Nanobody designs against a Nosema bombycis Sm domain-containing protein

A phenylalanine on the helix near the start of the chain marks this site on the Sm domain-containing protein from Nosema bombycis. Beside it lies a strand whose backbone is open to hydrogen bonding. The binder is a nanobody, and all structures and binding effects described here come from computation rather than measurement.

Target sequence: MKNGLVNFLKKLINESVSLETKDNLTIKGIIIKVDKFSNLHLKDVKIGDSNLEKLNIKGSNIRYIQFRENKI

Starting nanobody: QVKLEESGGGLVQAGRSLRLSCAASEHILSLSAIGWFRQAPGKERESVAVIFIVEGILSYADSVKGRFTISRDNAKKTLYLQMNSLKPEDTAVYYCAANSRDADDWDSWGQGTQVTVSS

The predicted pose of the binder on its target:
Amino acid sequence: MKNGLVNFLKKLINESVSLETKDNLTIKGIIIKVDKFSNLHLKDVKIGDSNLEKLNIKGSNIRYIQFRENKI
Amino acid sequence: QVKLEESGGGLVQAGRSLRLSCAASEHILSLSAIGWFRQAPGKERESVAVIFIVEGILSYADSVKGRFTISRDNAKKTLYLQMNSLKPEDTAVYYCAANSRDADDWDSWGQGTQVTVSS
Repeated sequence: MKNGLVNFLKKLINESVSLETKDNLTIKGIIIKVDKFSNLHLKDVKIGDSNLEKLNIKGSNIRYIQFRENKI
Repeated sequence: QVKLEESGGGLVQAGRSLRLSCAASEHILSLSAIGWFRQAPGKERESVAVIFIVEGILSYADSVKGRFTISRDNAKKTLYLQMNSLKPEDTAVYYCAANSRDADDWDSWGQGTQVTVSS
């Protein structure tokens, strides 16, 4: 099974991203790992005024991905 | 393989808008992803905006956030990019690209359409 989202996200490993979840939550962080089910492992995470060292998020919860201008 | 044909490019003054269209030879819902890429002179091609069809997720480059909107019309097999508040740094050839469900990566590309933004 081919998954265009997983391939796209793997190209963003070690890049800073801003995510908006389907619950309208904005999460900023650096992608450190992407699995074959589109789950993201982030580091240096900021959610509102809160900071977390790491966060795992399911790809199915994401509405928008914003990324810095990089080669893809 | 899906065939893609871009249109709507041109010369435009900074601060103005353009709307790009991409006509697809097959239904967009049959794809894994479809989106817009651009390549400026002397730079590598980069992702601008993508729709991931199965997941319903949109992605945007930070440089275009709030200014560009990707959308589609499934009945017309057409992908759009609305580009507002254009800047000279948006000058590039814009490509429509698709990722079919049986491919690992972007396997179909349009010929590109030139967008030139003057100061």

Residues are numbered sequentially along each chain. At the outset, the nanobody's CDR2 loop rests against the target's Gly4, Leu5 and Phe8 and pairs with the strand running from Arg63 to Phe67. CDR3 meets the helix, while the framework reaches the target's tail. Each design is made from, and compared with, the best one so far, called the template.

1. What does glutamate in place of Phe52, in CDR2, do? Computed binding goes down. The phenylalanine lies against the target's Gly4, Leu5 and Phe8, whereas the mutant yields no reliable model of the complex. A charged group is probably a poor fit for this nonpolar patch, and the template stays as it is.

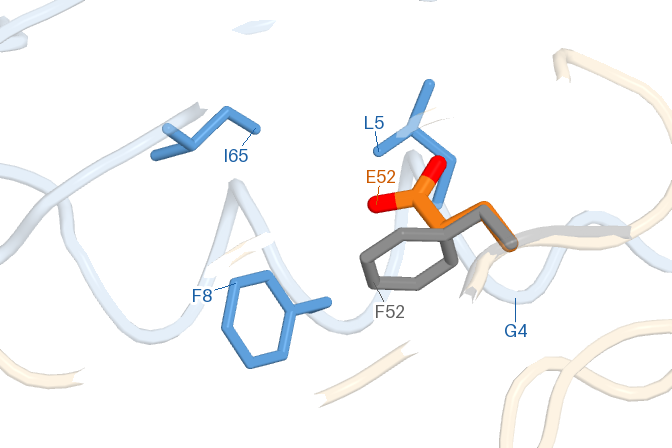
Glutamate in place of Phe52, overlaid on the template's pose near the target's Gly4, Leu5, Phe8 and Ile65, with the old side chain gray, the new one orange and target residues blue. Throughout, dashed lines are the polar contacts of just the one model drawn; only those that persist from model to model count as bonds in the text.

2. How does a design fare with serine in place of Gly56 and tyrosine in place of Leu58 in CDR2, plus phenylalanine in place of Trp106 in CDR3? It is a better predicted binder and becomes the template. Like the leucine, Tyr58 forms backbone hydrogen bonds with the target's Arg63 and Ile65 and leans on Tyr64, but now ring meets ring. Ser56 only grazes the target, and position 106 loses a faint contact with the target's Lys11. The aromatic pairing may help, though this design cannot separate the three mutations.

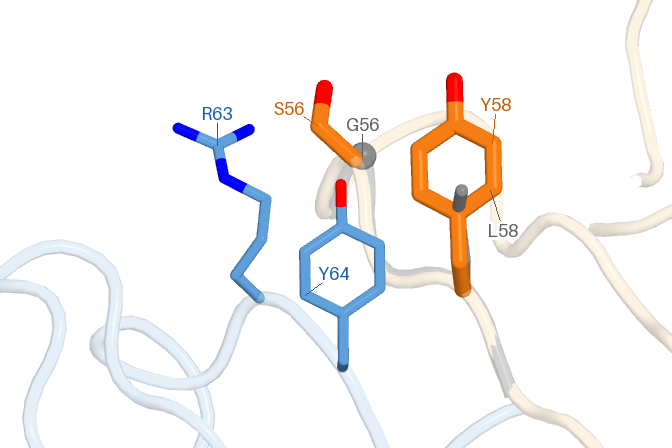
Tyrosine in place of Leu58 and serine in place of Gly56, with the target's Arg63 and Tyr64.

3. What follows from arginine in place of Ser56? The mutation is predicted to improve binding and is carried forward. Both side chains merely brush the target's Lys22, Ile62 and Arg63, so the contacts do not explain the gain.

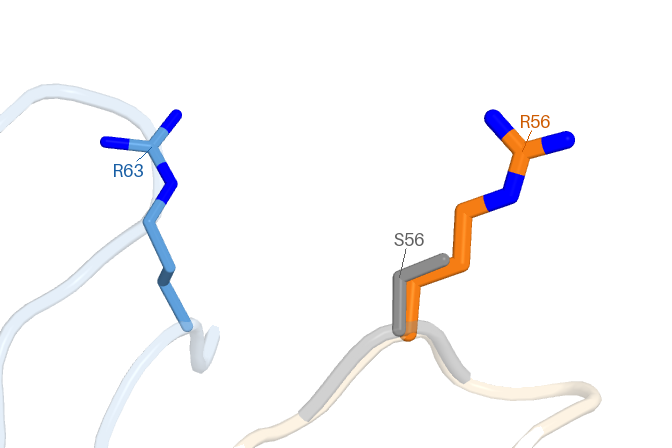
Arginine in place of Ser56, beside the target's Arg63.

4. Does leucine in place of Ile57, in CDR2, matter? Computed binding is about the same, so the template keeps isoleucine. Ile57 nestles among the target's Leu5, Ile62 and Ile65, and leucine holds the first two but loses Ile65. This hydrophobic cluster seems to tolerate a different branching pattern.

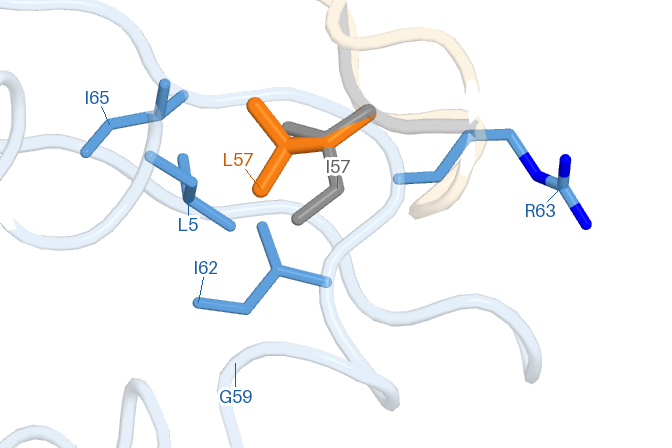
Leucine in place of Ile57, among the target's Leu5, Ile62 and Ile65.

5. What happens in CDR3 with isoleucine in place of Arg101, leucine in place of Asp102 and proline in place of Asp104? Together they are predicted to impair binding and are dropped. Position 101 still skims the target's Lys2, but 102 and 104 lose touch with it, although Pro104 keeps the backbone hydrogen bond to the target's Asn7. Removing two acids near a lysine may be the cost, but no single mutation can be blamed.

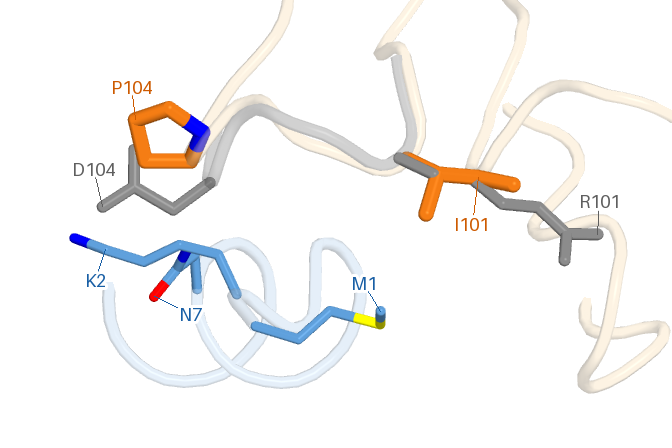
Proline in place of Asp104 and isoleucine in place of Arg101, near the target's Met1, Lys2 and Asn7.

6. What about lysine in place of Arg56, asparagine in place of Arg101 and serine in place of Asp105? Computed binding falls sharply, leaving the template unchanged. Positions 56 and 101 have only faint contacts to lose, but Asp105 in CDR3 forms a salt bridge with the target's Lys11 that serine cannot make. That loss is the likeliest cause, and new hydrogen bonds from the nanobody's Asp102 to the backbone of the target's Asn3 and Gly4 do not rescue the design.

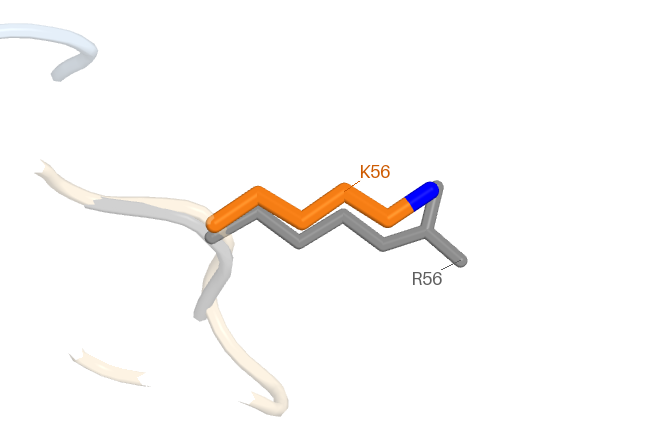
Lysine in place of Arg56, with no target residue close enough to be drawn.

7. How does arginine in place of Tyr58 compare? It gives a poorer predicted binder, and tyrosine stays. Arginine preserves the backbone pairing and the contact with the target's Tyr64, even adding a hydrogen bond to that residue. The extra bond apparently does not make up for the tyrosine ring.

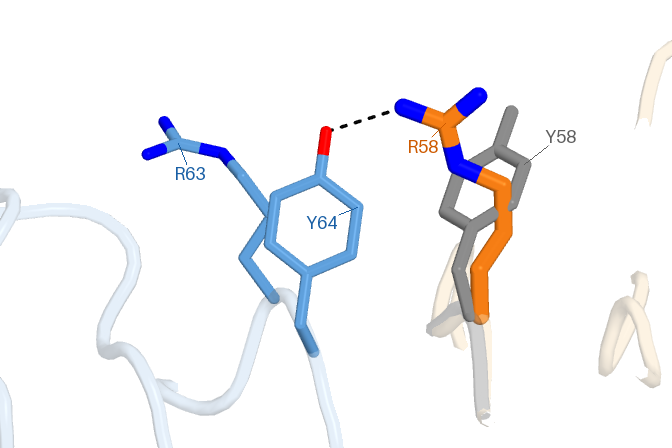
Arginine in place of Tyr58, with the target's Arg63 and Tyr64.

8. What is the effect of leucine in place of Asp105? Computed binding goes down steeply, and the mutation is discarded. The salt bridge to the target's Lys11 gives way to glancing contacts with Asn7 and Lys11. The framework also shifts along the target's tail, and the nanobody's Arg38 loses its salt bridge to the target's Glu69. As the only mutation here, this one points to Asp105 as an anchor, probably through its charge.

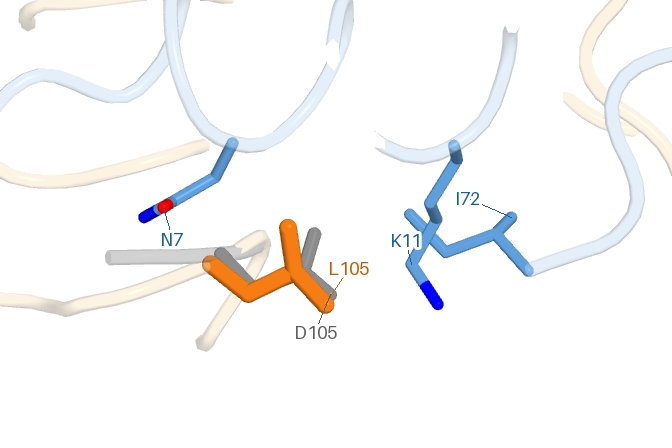
Leucine in place of Asp105, with the target's Asn7, Lys11 and Ile72.

9. Where do tryptophan in place of Tyr58, arginine in place of Asn99 and glycine in place of Ala103 lead? The result is a far poorer predicted binder, and none is kept. In the template, Tyr58 sits on the target's strand, while Asn99 and Ala103 in CDR3 lie just within reach of the target's Gly4 and Lys2, respectively. The mutant has no dependable binding geometry, so its contacts cannot reveal the cause.

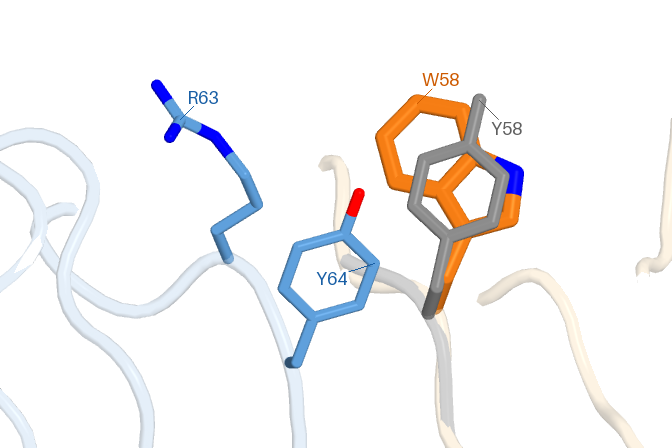
Tryptophan in place of Tyr58, overlaid on the template's pose beside the target's Arg63 and Tyr64.

10. What does glutamate in place of Tyr58 bring? It is predicted to impair binding and is set aside. The backbone bonds and the contact with the target's Tyr64 persist, but no salt bridge forms with the target's nearby Arg63. Neither charge matches tyrosine here, which suggests that the ring's flat surface matters.

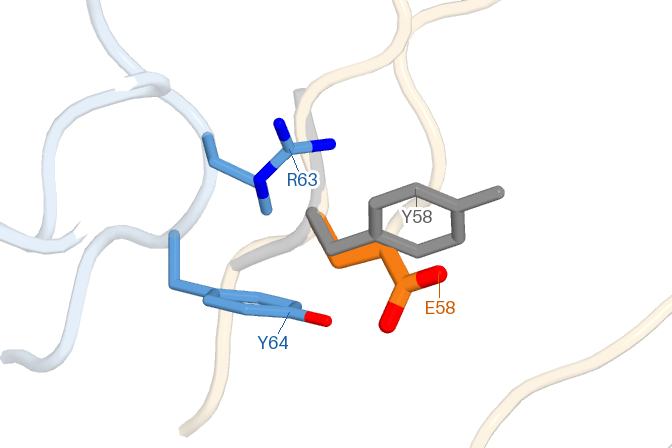
Glutamate in place of Tyr58, with the target's Arg63 and Tyr64.

11. How do tyrosine in place of Phe52, glutamine in place of Glu55 and glutamate in place of Asp105 play out? Though conservative, they lower computed binding greatly, and the template stands. In CDR2, Tyr52 covers the target's Leu5 and Phe8 as before and also reaches Gly4, while Gln55 retains the contacts with the target's Leu5 and Lys22. Glu105, however, makes no salt bridge with the target's Lys11. Side-chain length may therefore matter as well as charge, though the other mutations could contribute.

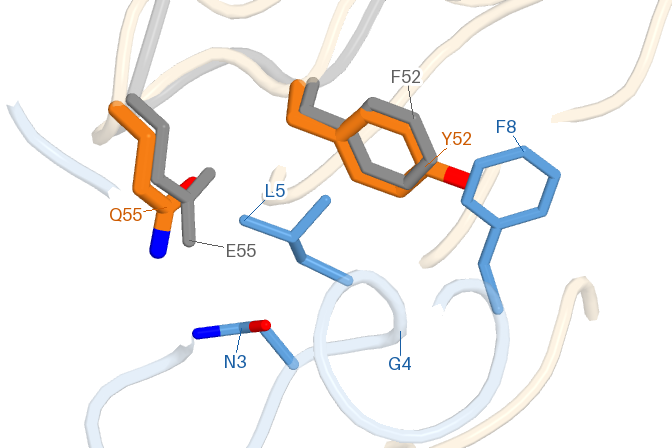
Tyrosine in place of Phe52 and glutamine in place of Glu55, near the target's Asn3, Gly4, Leu5 and Phe8.

12. What comes of leucine in place of Tyr58, restoring the starting residue? Computed binding drops a long way, so tyrosine remains. Leucine has the same target partners, Arg63, Tyr64 and Ile65, while the framework's Arg38 loses its salt bridge to the target's Glu69. This reversal suggests that tyrosine supplies at least part of the gain in design 2.

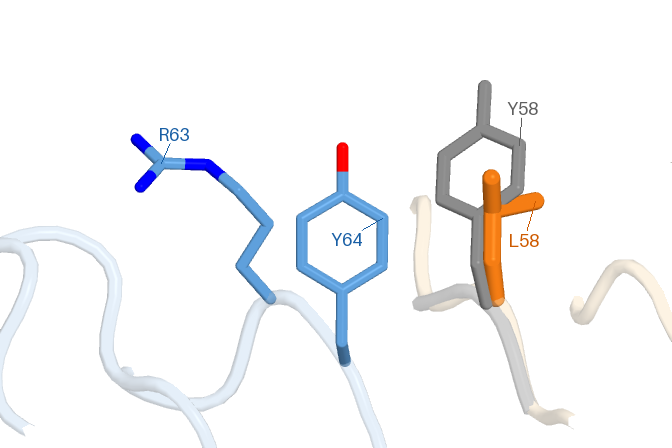
Leucine in place of Tyr58, with the target's Arg63 and Tyr64.

13. And tryptophan in place of Tyr58, on its own? This design is a poorer predicted binder and is not adopted. The larger ring keeps the strand pairing and lies against the target's Arg63 as well as Tyr64. Aromaticity alone is evidently not enough, and tyrosine's size or hydroxyl may suit the spot better. The complex remains well defined, so tryptophan alone does not account for design 9.

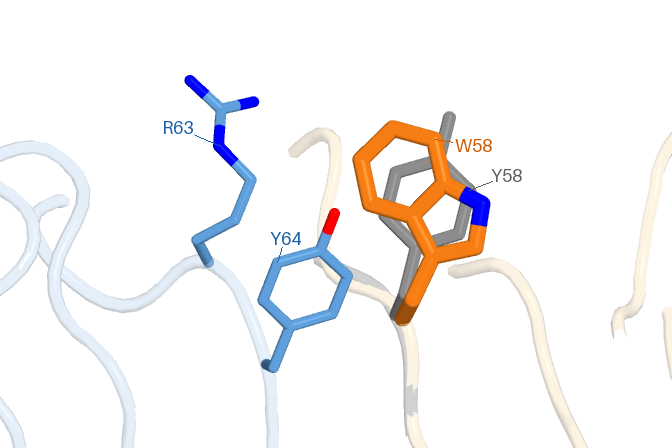
Tryptophan in place of Tyr58, with the target's Arg63 and Tyr64.

14. What results from glutamine in place of Glu55, valine in place of Ile57 and leucine in place of Tyr58? The set is predicted to impair binding severely and is dropped. Gln55 trades a backbone hydrogen bond with the target's Lys22 for a hydrogen bond to Asn3, and Val57 keeps all of isoleucine's partners. Leu58 again meets the target's Tyr64 without a ring, and design 12 shows that this mutation could suffice to explain the loss.

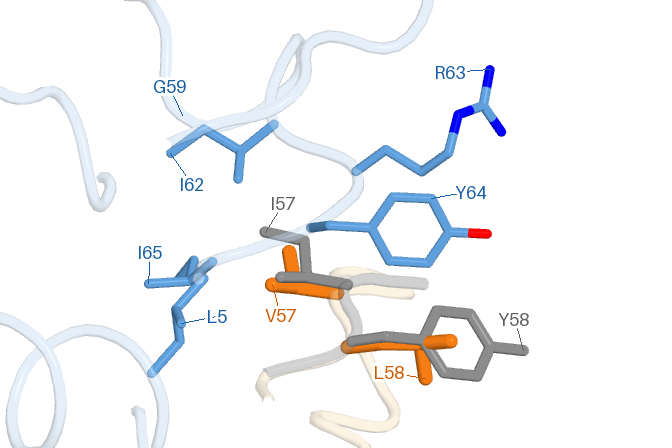
Valine in place of Ile57 and leucine in place of Tyr58, with the target's Leu5, Ile62, Tyr64 and Ile65.

15. What does alanine in place of Ser59, in CDR2, do? Computed binding goes up substantially, and this design becomes the template. Both residues sit against the target's Phe8 and Phe67, so removing a polar hydroxyl from between two nonpolar rings is a plausible reason. The framework's Glu44 and Arg45 also engage the target's Lys71 and Ile72, as Ser47 releases Ile72 and the Arg38 salt bridge disappears. A similar shift occurs in design 8, so it is unlikely to explain the gain alone.

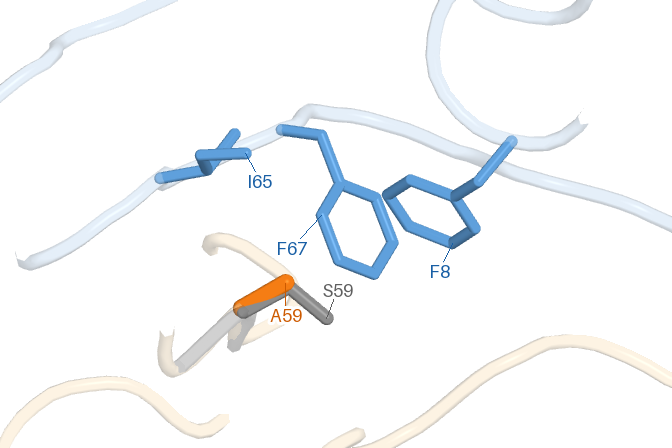
Alanine in place of Ser59, with the target's Phe8, Ile65 and Phe67.

16. How does a design do with serine in place of Phe52, threonine in place of Ile57 and isoleucine in place of Ala59? It is a much poorer predicted binder, and the template is retained. Ser52 loses the target's Gly4 and Phe8. Thr57 loses the target's Leu5 but gains a hydrogen bond to the backbone of Ile62. Ile59 adds contact with the target's Ile65, while the framework's Glu44 and Arg45 let go of the tail. Lost hydrophobic cover and crowding at 59 are both possible causes.

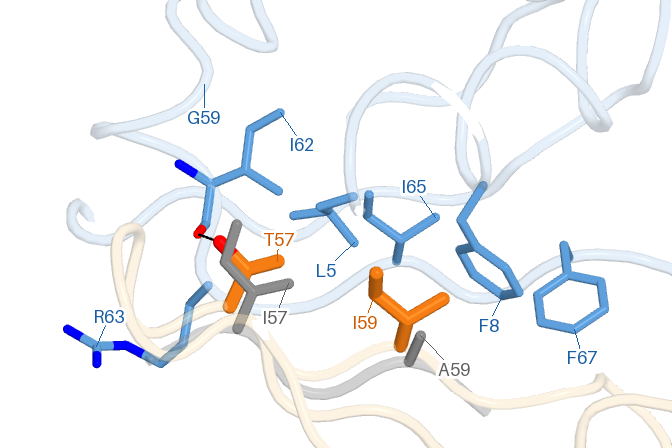
Threonine in place of Ile57 and isoleucine in place of Ala59, among the target's Leu5, Phe8, Ile62, Ile65 and Phe67.

Design 15 is the best overall, a far better predicted binder than the start, with a confidently modelled interface. It carries arginine in place of Gly56, tyrosine in place of Leu58, alanine in place of Ser59 and phenylalanine in place of Trp106.

Final nanobody: QVKLEESGGGLVQAGRSLRLSCAASEHILSLSAIGWFRQAPGKERESVAVIFIVERIYAYADSVKGRFTISRDNAKKTLYLQMNSLKPEDTAVYYCAANSRDADDFDSWGQGTQVTVSS

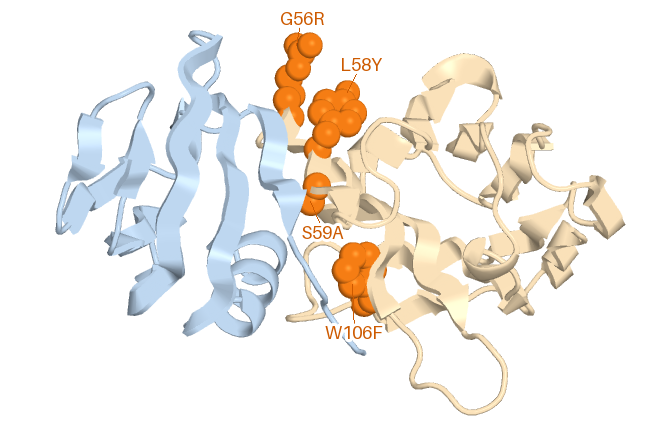
The final complex, with the target pale blue, the nanobody pale orange and side chains that differ from the start as orange spheres.

For this target, the predictions favor a nanobody whose residues 58 to 62 pair with the target's strand through backbone hydrogen bonds, with tyrosine at 58 against the target's Tyr64. They favor nonpolar side chains over the neighboring patch: phenylalanine at 52 on the target's Leu5 and Phe8, isoleucine or leucine at 57 beside Leu5 and Ile62, and a small alanine at 59 against Phe8 and Phe67. Aspartate at 105 is favored for its salt bridge to the target's Lys11, and arginine beats serine at 56 for no evident reason.

The predictions argue against glutamate at 52, serine at 59, and leucine, tryptophan, arginine or glutamate at 58. They also discourage replacing Asp105, and, on evidence from combined mutations only, making 52 and 57 polar or removing the acids at 102 and 104.